Scientist: The target is a GIY-YIG nuclease family protein from Idiomarina sp. 29L: MSWFVYILKCSDNTYYTGVTKDLKRRVEEHNGDDKKAAKYTKSRRPVCLFWSEPHESRSSACQREAAIKRMRRTEKVELASGV

The starting nanobody, numbered sequentially along its chain, is: QVQLVESGGGLVQAGGSLRLSCAASGSTLSFYSFGWYRQAPGKQRDFLAVITYQGVTDYADSVKGRFTISRDNAKNTAYLQMNSLKVEDTAVYYCAAKRLGSRSPAYWGQGTQVTVSS

The predicted pose of the binder on its target:
């Protein structure tokens, strides 16, 4: 079972990074579930999946998530465009 | 294996418009992001725009409001509509495609020349 690190683009054009086992469910939760959505994304709906990356373990996914959170906006955008 | 071919470049007067195309072959690209880049002589390749397979877009500040990326999944083609062109937009324009959720390198086209004259 794969883990995913993902980036969402929020309605205010900012980016949110997270980890999950189920991309579809998690995006639906961010957009429609007030209890399960993050505070950041709930106030910035709708949010859209911008990028994702599969990982074999939670540890690997969390390390990648932390690295992405330290990236500048331009670096995050370039993940999706293939740089 | 995916091959990308850019077209639609050429010579245009400042203030004019061009539409670039990036035709993909070899595989269905409905799960790929497309990106547009450009490189002027003696400069690094610059990011311009990205569109994900779900249609989410983003742009470099230098072209926001003037350039629009789009895609037609039935034709496996991405487009860059360039309006209000400036002499500073003169460059070779490249298309890139990358599979979302992959660590594999992007595929790149050969480039198409855009020259904006005053």
């Amino acid at each position: 079972m794969s883990w995913f690190v993902y980036i969402l683009k929020c309605s205010d054009n900012t980016y949110y990074t997270g980890v999950t086992k189920d991309l579809k469910r998690r995006v639906e939760e961010h957009n429609g579930d007030d209890k399960k959505a993050a505070k950041y994304t709930k106030s910035r709906r709708p949010v859209c999946l911008f990028w994702s990356e599969p990982h074999e373990s939670r540890s690997s996914a969390c390390q990648r998530e932390a690295a992405i959170k330290r990236m500048r906006r331009t670096e995050k955008v370039e993940l999706a465009s293939g740089v | 294996q995916v091959q990308l071919v850019e077209s639609g470049g050429g010579l245009v007067q400042a203030g004019g418009s061009l539409r670039l195309s990036c035709a993909a072959s070899g595989s269905t690209l409905s799960f790929y992001s497309f990106g547009w880049y450009r490189q002027a002589p003696g400069k690094q390749r610059d990011f311009l725009a990205v569109i994900t397979y779900q249609g989410v877009t983003d742009y470099a500040d230098s072209v926001k409001g003037r350039f629009t990326i789009s895609r037609d999944n039935a034709k496996n083609t991405a487009y860059l509509q360039m309006n209000s062109l400036k002499v500073e937009d003169t460059a070779v324009y490249y298309c890139a495609a990358k599979r979302l959720g992959s660590r594999s390198p992007a595929y790149w086209g050969q480039g198409t020349q855009v020259t904006v004259s005053s």

Colleague: Every structure and every effect on binding here is computed by a model that predicts and assesses the interface, so none is measured.

Scientist: What happens in the first trial, with Gly35Arg in CDR1, Thr52Ser and Tyr53Asp in CDR2, and Arg103Lys in CDR3?

Colleague: The variant comes out far behind the starting design in the prediction, with no reliable placement on the target. Originally, binder Thr52 rests against target Phe50, while binder Arg103 forms a salt bridge with target Glu53 and a hydrogen bond to His55. Serine offers less packing surface and lysine fewer hydrogen-bonding options, but no single mutation can be blamed. The starting design remains the template, our best so far.

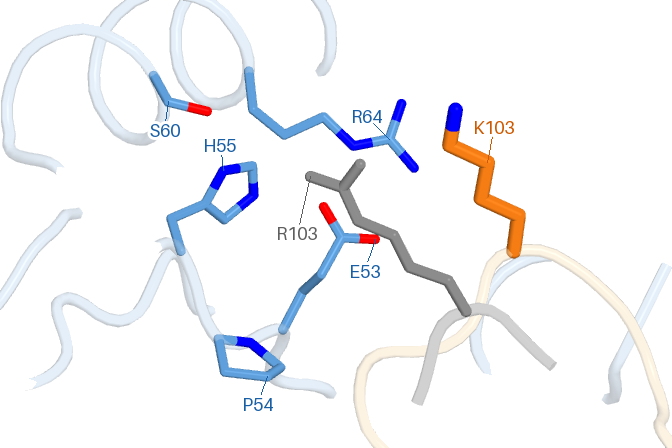
Arg103Lys overlaid on the earlier pose near target Glu53, Pro54 and His55, with the old side chain gray, the new one orange and target residues blue. These views use one predicted model apiece and draw its polar contacts as dashes; the discussion ignores those that don't recur across predictions.

Scientist: And Val50Trp, in CDR2?

Colleague: It is much less likely to bind, by the model, which finds no convincing pose. The valine nestles against target Phe50, Ala80 and Ser81, where a strand meets a helix. That space probably cannot hold tryptophan's double ring.

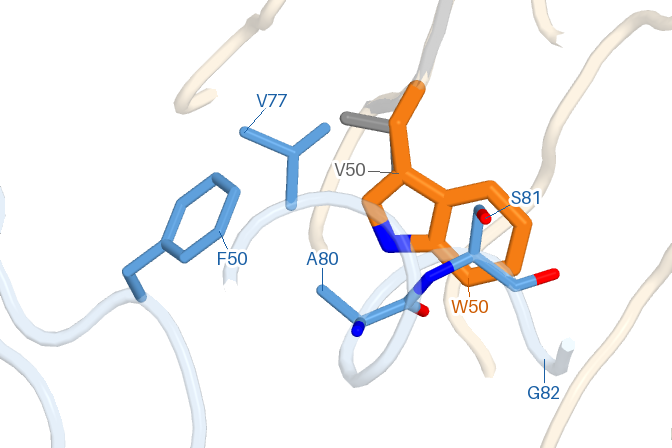
Val50Trp overlaid on the earlier pose, with target Phe50, Val77, Ala80 and Ser81.

Scientist: How do Ser33Gly, Thr57Tyr and Ser102Lys fare, one in each CDR?

Colleague: They come out behind in the prediction, and their pose is uncertain. In the template, Ser33 hydrogen-bonds to the backbone of target Ala80, the Thr57 backbone bonds to target Lys9, and Ser102 has no steady partner. Glycine removes the hydroxyl at 33, though the other mutations could matter as much. None is kept.

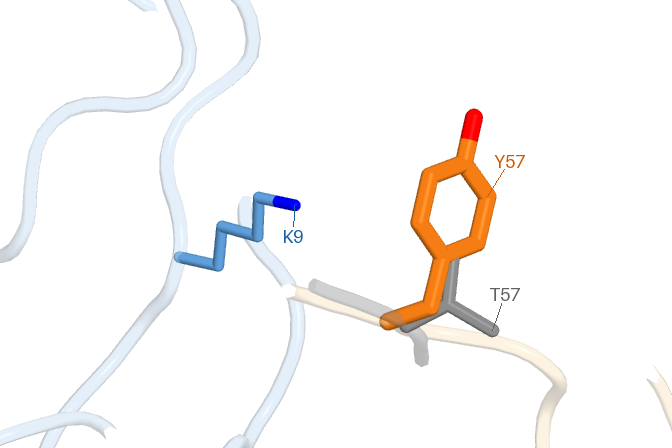
Thr57Tyr beside target Lys9.

Scientist: What about Gln54Arg, in CDR2?

Colleague: The prediction puts it far behind, without a dependable pose. The glutamine only grazes target Leu49, so lost contacts don't explain this. A long, positively charged side chain may be hard to accommodate there.

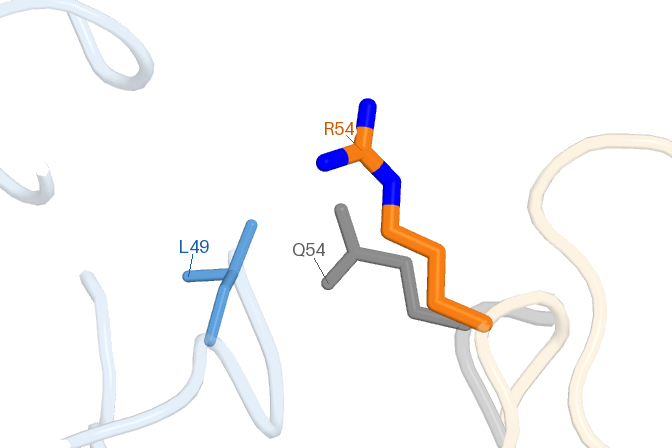
Gln54Arg overlaid on the earlier pose near target Leu49.

Scientist: What does Ser102Thr do in CDR3?

Colleague: By the model, it is more likely to bind, and it becomes the template. The serine has no consistent contact, while threonine brushes target Ser52 and Pro54. That is little to go on, but its branched side chain may help steady the loop.

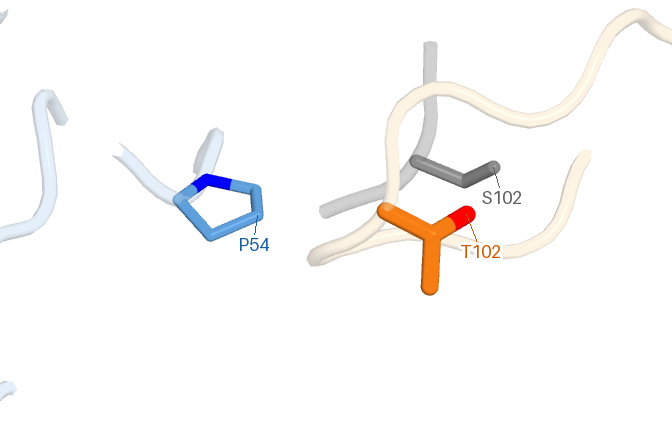
Ser102Thr beside target Pro54.

Scientist: Suppose the template takes Tyr53Asp and Asp58Tyr in CDR2, plus Arg103Gly.

Colleague: That variant falls far behind in the prediction and has no trustworthy pose. Binder Asp58 normally makes a salt bridge with target Arg73, hydrogen-bonds to Tyr15 and lies against Val77. Binder Arg103 engages target Glu53 and His55, whereas binder Tyr53 has no steady contact. Removing charged partners from separate parts of the interface is plausibly costly, though their shares are unknown.

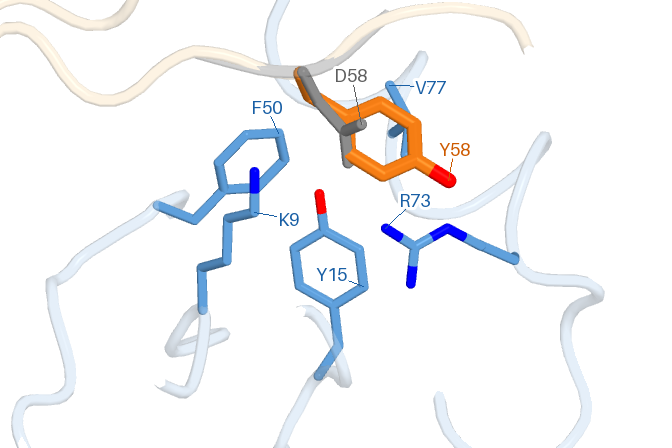
Asp58Tyr overlaid on the earlier pose, with target Lys9, Tyr15, Arg73 and Val77.

Scientist: How about Gln54Gly and Val56Ile in CDR2, with Ala106Gly in CDR3?

Colleague: Together they come out ahead in the prediction, and all enter the template. Ile56 covers the same target residues as valine, Lys9, Cys48 and Phe50, perhaps more fully. Gly54 gives up a marginal touch on target Leu49. Position 106 goes from packing against target Gly82 to skimming Val83. Binder Trp108 now settles onto that valine, while binder Lys98 leaves target Ser81. The credit belongs to the group.

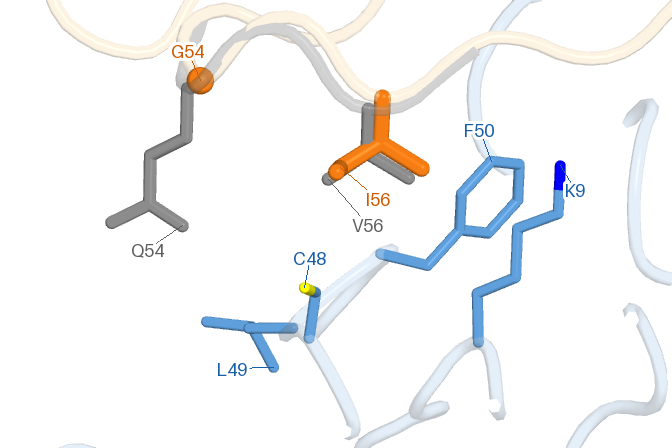
Val56Ile and Gln54Gly, with target Lys9, Cys48, Leu49 and Phe50.

Scientist: What if that CDR3 position changes again, with Gly106Val?

Colleague: The model makes it much less likely to bind. Valine presses against target Gly82, and binder Trp108 loses its packing on target Val83. I infer that a side chain at 106 keeps the target's C-terminal end from the tryptophan, which also fits the earlier alanine. Glycine stays.

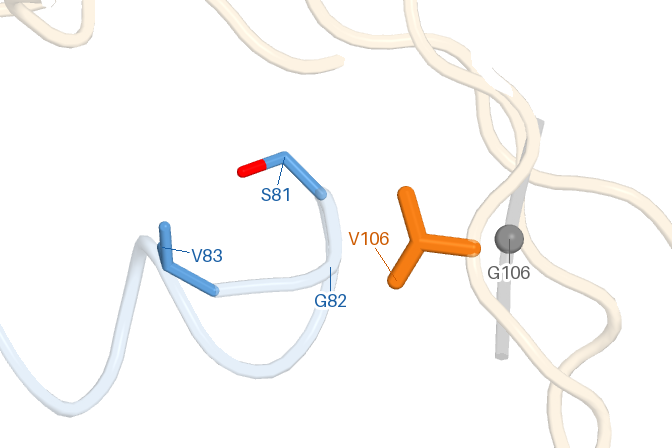
Gly106Val near target Ser81, Gly82 and Val83.

Scientist: And Leu100Phe, also in CDR3?

Colleague: This one comes out ahead in the prediction and is carried forward. Leucine rests on target Ala80, whereas phenylalanine lies along the target strand at Leu49, Trp51 and Ser52. A flat aromatic ring probably suits this largely hydrophobic surface. Other contacts shift too: binder Tyr37 gains a hydrogen bond to the backbone of target Gly82, and binder Ser33 loses its bond to target Ala80.

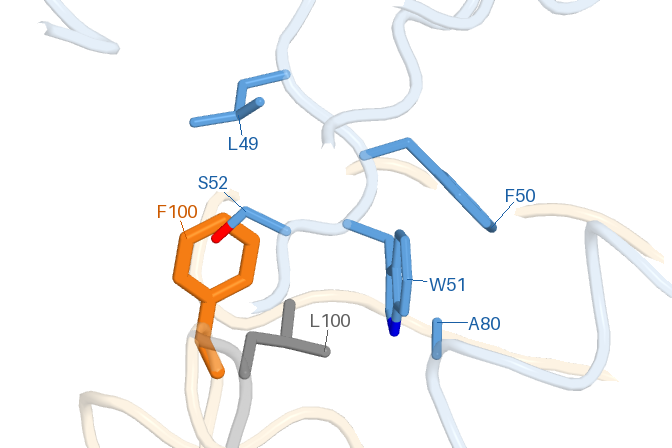
Leu100Phe, with target Leu49, Phe50, Trp51, Ser52 and Ala80.

Scientist: What comes of Leu29Phe, Phe31Asp and Phe34Met in CDR1, along with Tyr53Asn?

Colleague: The combination is more likely to bind, by the model, and becomes the template. The contacts don't explain why. Position 34 only grazes target Ser81 before and after, and the others have no steady partner. The binder even loses hydrogen bonds from Tyr37 and Lys98 to the target backbone, and the packing of Phe100 on target Ser52. An effect on loop shape is possible.

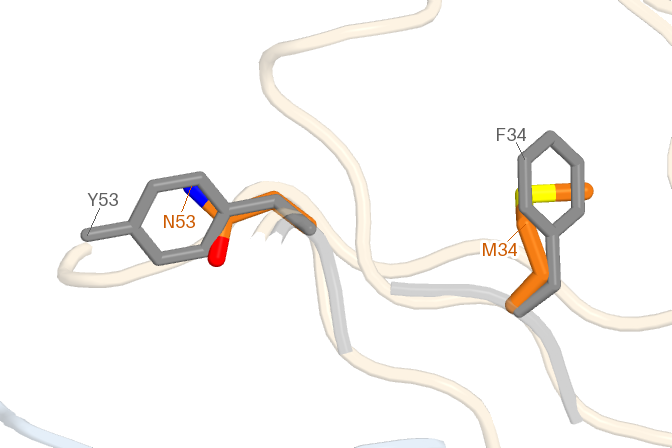
Phe34Met and Tyr53Asn, with no target residue close enough to draw.

Scientist: Take Thr57Ala and Asp58Asn in CDR2, with Gly101Ser and Tyr107Lys in CDR3.

Colleague: In the prediction, they land far behind. Ala57 retains the backbone bond to target Lys9, Ser101 adds a hydrogen bond to target Ser52, and position 107 still just brushes target Val83. Asp58, however, has salt bridges to target Lys9 and Arg73 in the template. Neutral asparagine hydrogen-bonds to target Lys9 and Tyr15 but cannot pair charges. That is my suspect, although binder Ile56 also slips off target Lys9, and binder Arg103 off target Glu53.

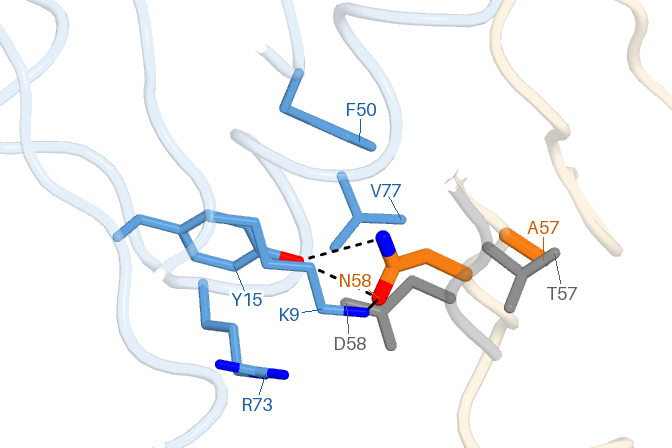
Asp58Asn and Thr57Ala, with target Lys9, Tyr15, Phe50, Arg73 and Val77.

Scientist: Where do Thr52Ala, Asp58Thr, Ala96Lys and Arg103Phe leave the design?

Colleague: Far less likely to bind, by the model, and without a credible pose. The mutations trim the side chain lying on target Phe50, remove the charge facing Lys9 and Arg73, and take away the arginine that hydrogen-bonds to target His55 and the Pro54 backbone. Lys96 also adds bulk in CDR3 near target Ser81 and Val83. Any of these could contribute.

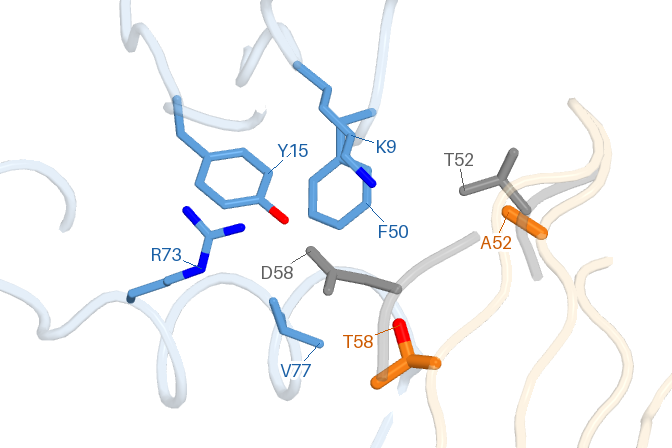
Asp58Thr and Thr52Ala, with target Lys9, Tyr15, Phe50, Arg73 and Val77.

Scientist: What does Phe100Leu do in the current template?

Colleague: It comes out behind in the prediction. Phenylalanine spans target Leu49, Phe50 and Trp51, while leucine reaches Trp51 and Ala80. Binder Gly101 gains a backbone hydrogen bond to target Ser52, apparently too little to compensate. The swap favors the ring in both directions, so Phe100 stays.

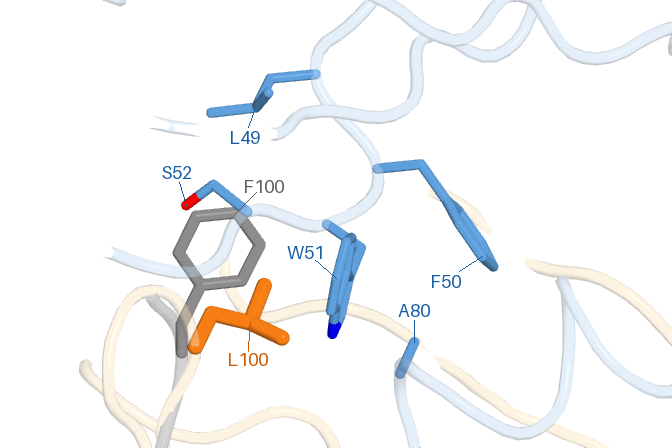
Phe100Leu, with target Leu49, Phe50, Trp51, Ser52 and Ala80.

Scientist: And Tyr107Asp, at the end of CDR3?

Colleague: It comes out about level in the prediction, so the template is unchanged. The tyrosine's faint touch on target Val83 disappears, and binder Lys98 picks up packing on target Gly82. Position 107 seems to contribute little.

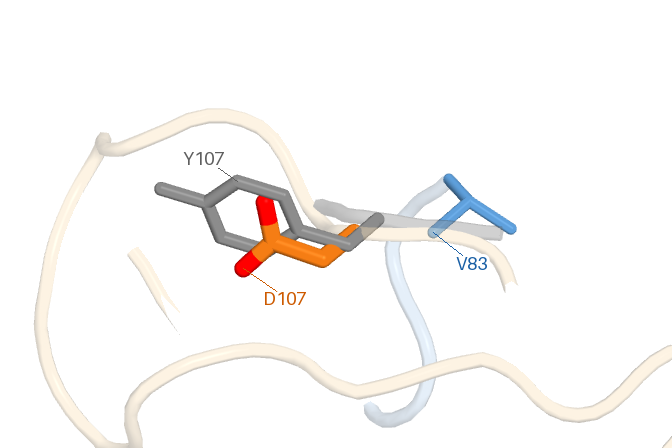
Tyr107Asp near target Val83.

Scientist: How does Gly35Pro fare in CDR1?

Colleague: By the model, it is far less likely to bind, and no clear pose emerges. The glycine makes only glancing contact with target Ser81. Proline restricts the backbone and removes its amide hydrogen, so it may disturb the nanobody's own strand. Simple crowding is also possible, and would fit the earlier variant containing Gly35Arg.

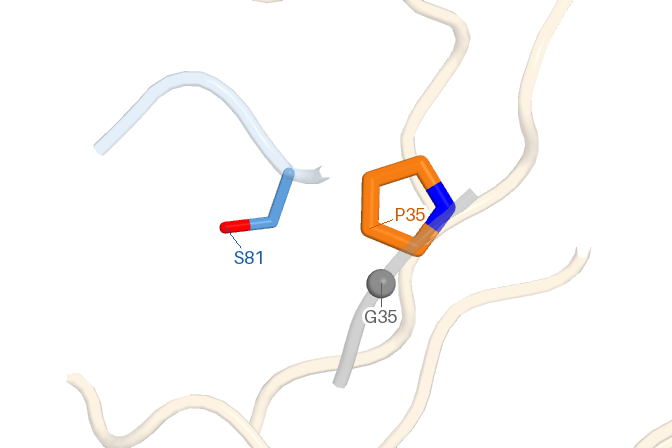
Gly35Pro near target Ser81.

Scientist: What about Ser33Lys, nearby?

Colleague: The prediction leaves it far behind the template. Serine now only skims target Ala80, while lysine packs against it and hydrogen-bonds to the backbone of target Ala80 and Gly82. Binder Tyr37 and Phe47 gain contacts with target Ser81, but binder Val50 loses its packing on Ala80. The long side chain may displace a better fit, so added contacts need not mean a better design.

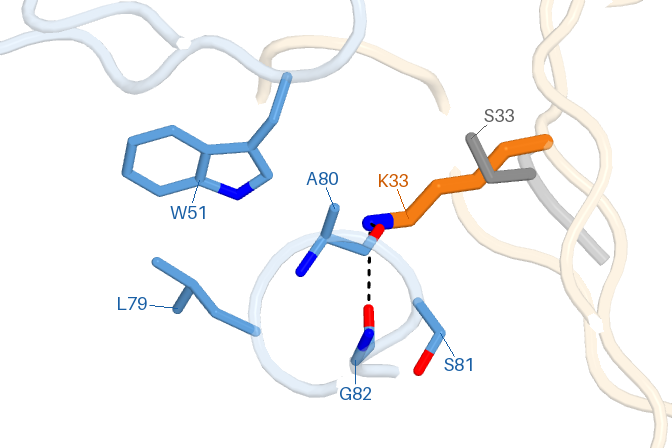
Ser33Lys, with target Trp51, Leu79, Ala80, Ser81 and Gly82.

Scientist: And Asp58Asn by itself?

Colleague: Alone, it is much less likely to bind, by the model, and its pose is unreliable. Asparagine is about the size of aspartate but cannot form the salt bridges to target Lys9 and Arg73. This points to the negative charge, and fits the setbacks of the variants with tyrosine, threonine or asparagine here.

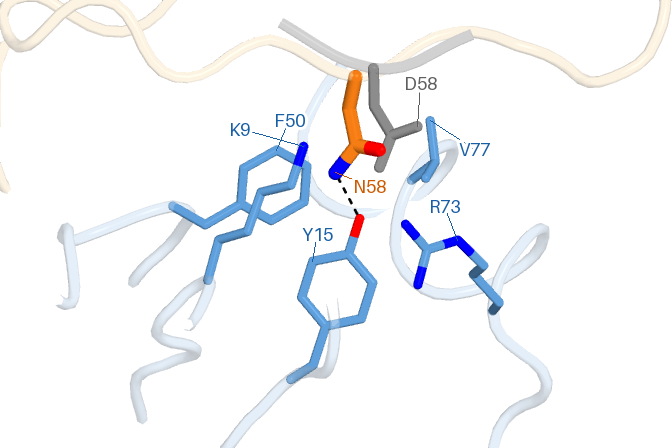
Asp58Asn, with target Lys9, Tyr15, Phe50, Arg73 and Val77.

Scientist: Which design is best overall?

Colleague: The template from the tenth trial, which comes out far ahead of the start in the prediction and has a confidently modelled interface. It carries Leu29Phe, Phe31Asp, Phe34Met, Tyr53Asn, Gln54Gly, Val56Ile, Leu100Phe, Ser102Thr and Ala106Gly.

Its sequence is: QVQLVESGGGLVQAGGSLRLSCAASGSTFSDYSMGWYRQAPGKQRDFLAVITNGGITDYADSVKGRFTISRDNAKNTAYLQMNSLKVEDTAVYYCAAKRFGTRSPGYWGQGTQVTVSS

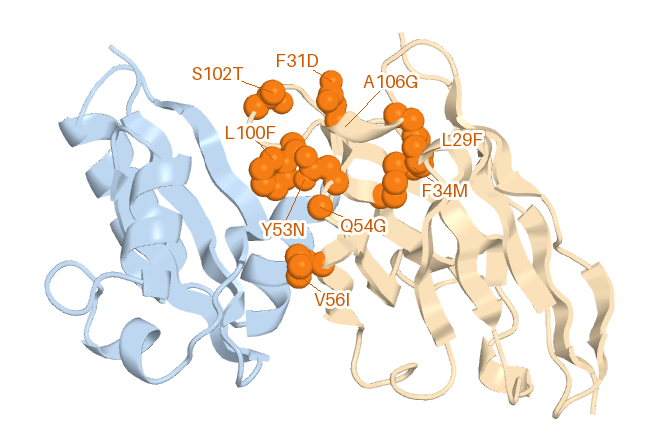
The whole final complex, with the target pale blue, the binder pale orange and side chains that differ from the start as orange spheres.

Scientist: So what does this target want from a binder?

Colleague: The predictions favor a negative charge at binder 58, facing target Lys9, Tyr15 and Arg73, and an aromatic ring at 100, along target Leu49 to Trp51. Around target Phe50 they favor modest side chains: Val50, Thr52 and Ile56. Threonine is preferred to serine at 102. Arg103 supplies hydrogen bonds at target Pro54 and His55, though it is never changed alone.

The binder's framework takes part too, with Phe47 on target Val77 and Glu78, Tyr37 bonding to target Ser81, and Trp108 on target Val83, apparently given room by Gly106. The predictions argue against neutralizing Asp58, and against tryptophan at 50, valine at 106, proline at 35, lysine at 33 or arginine at 54.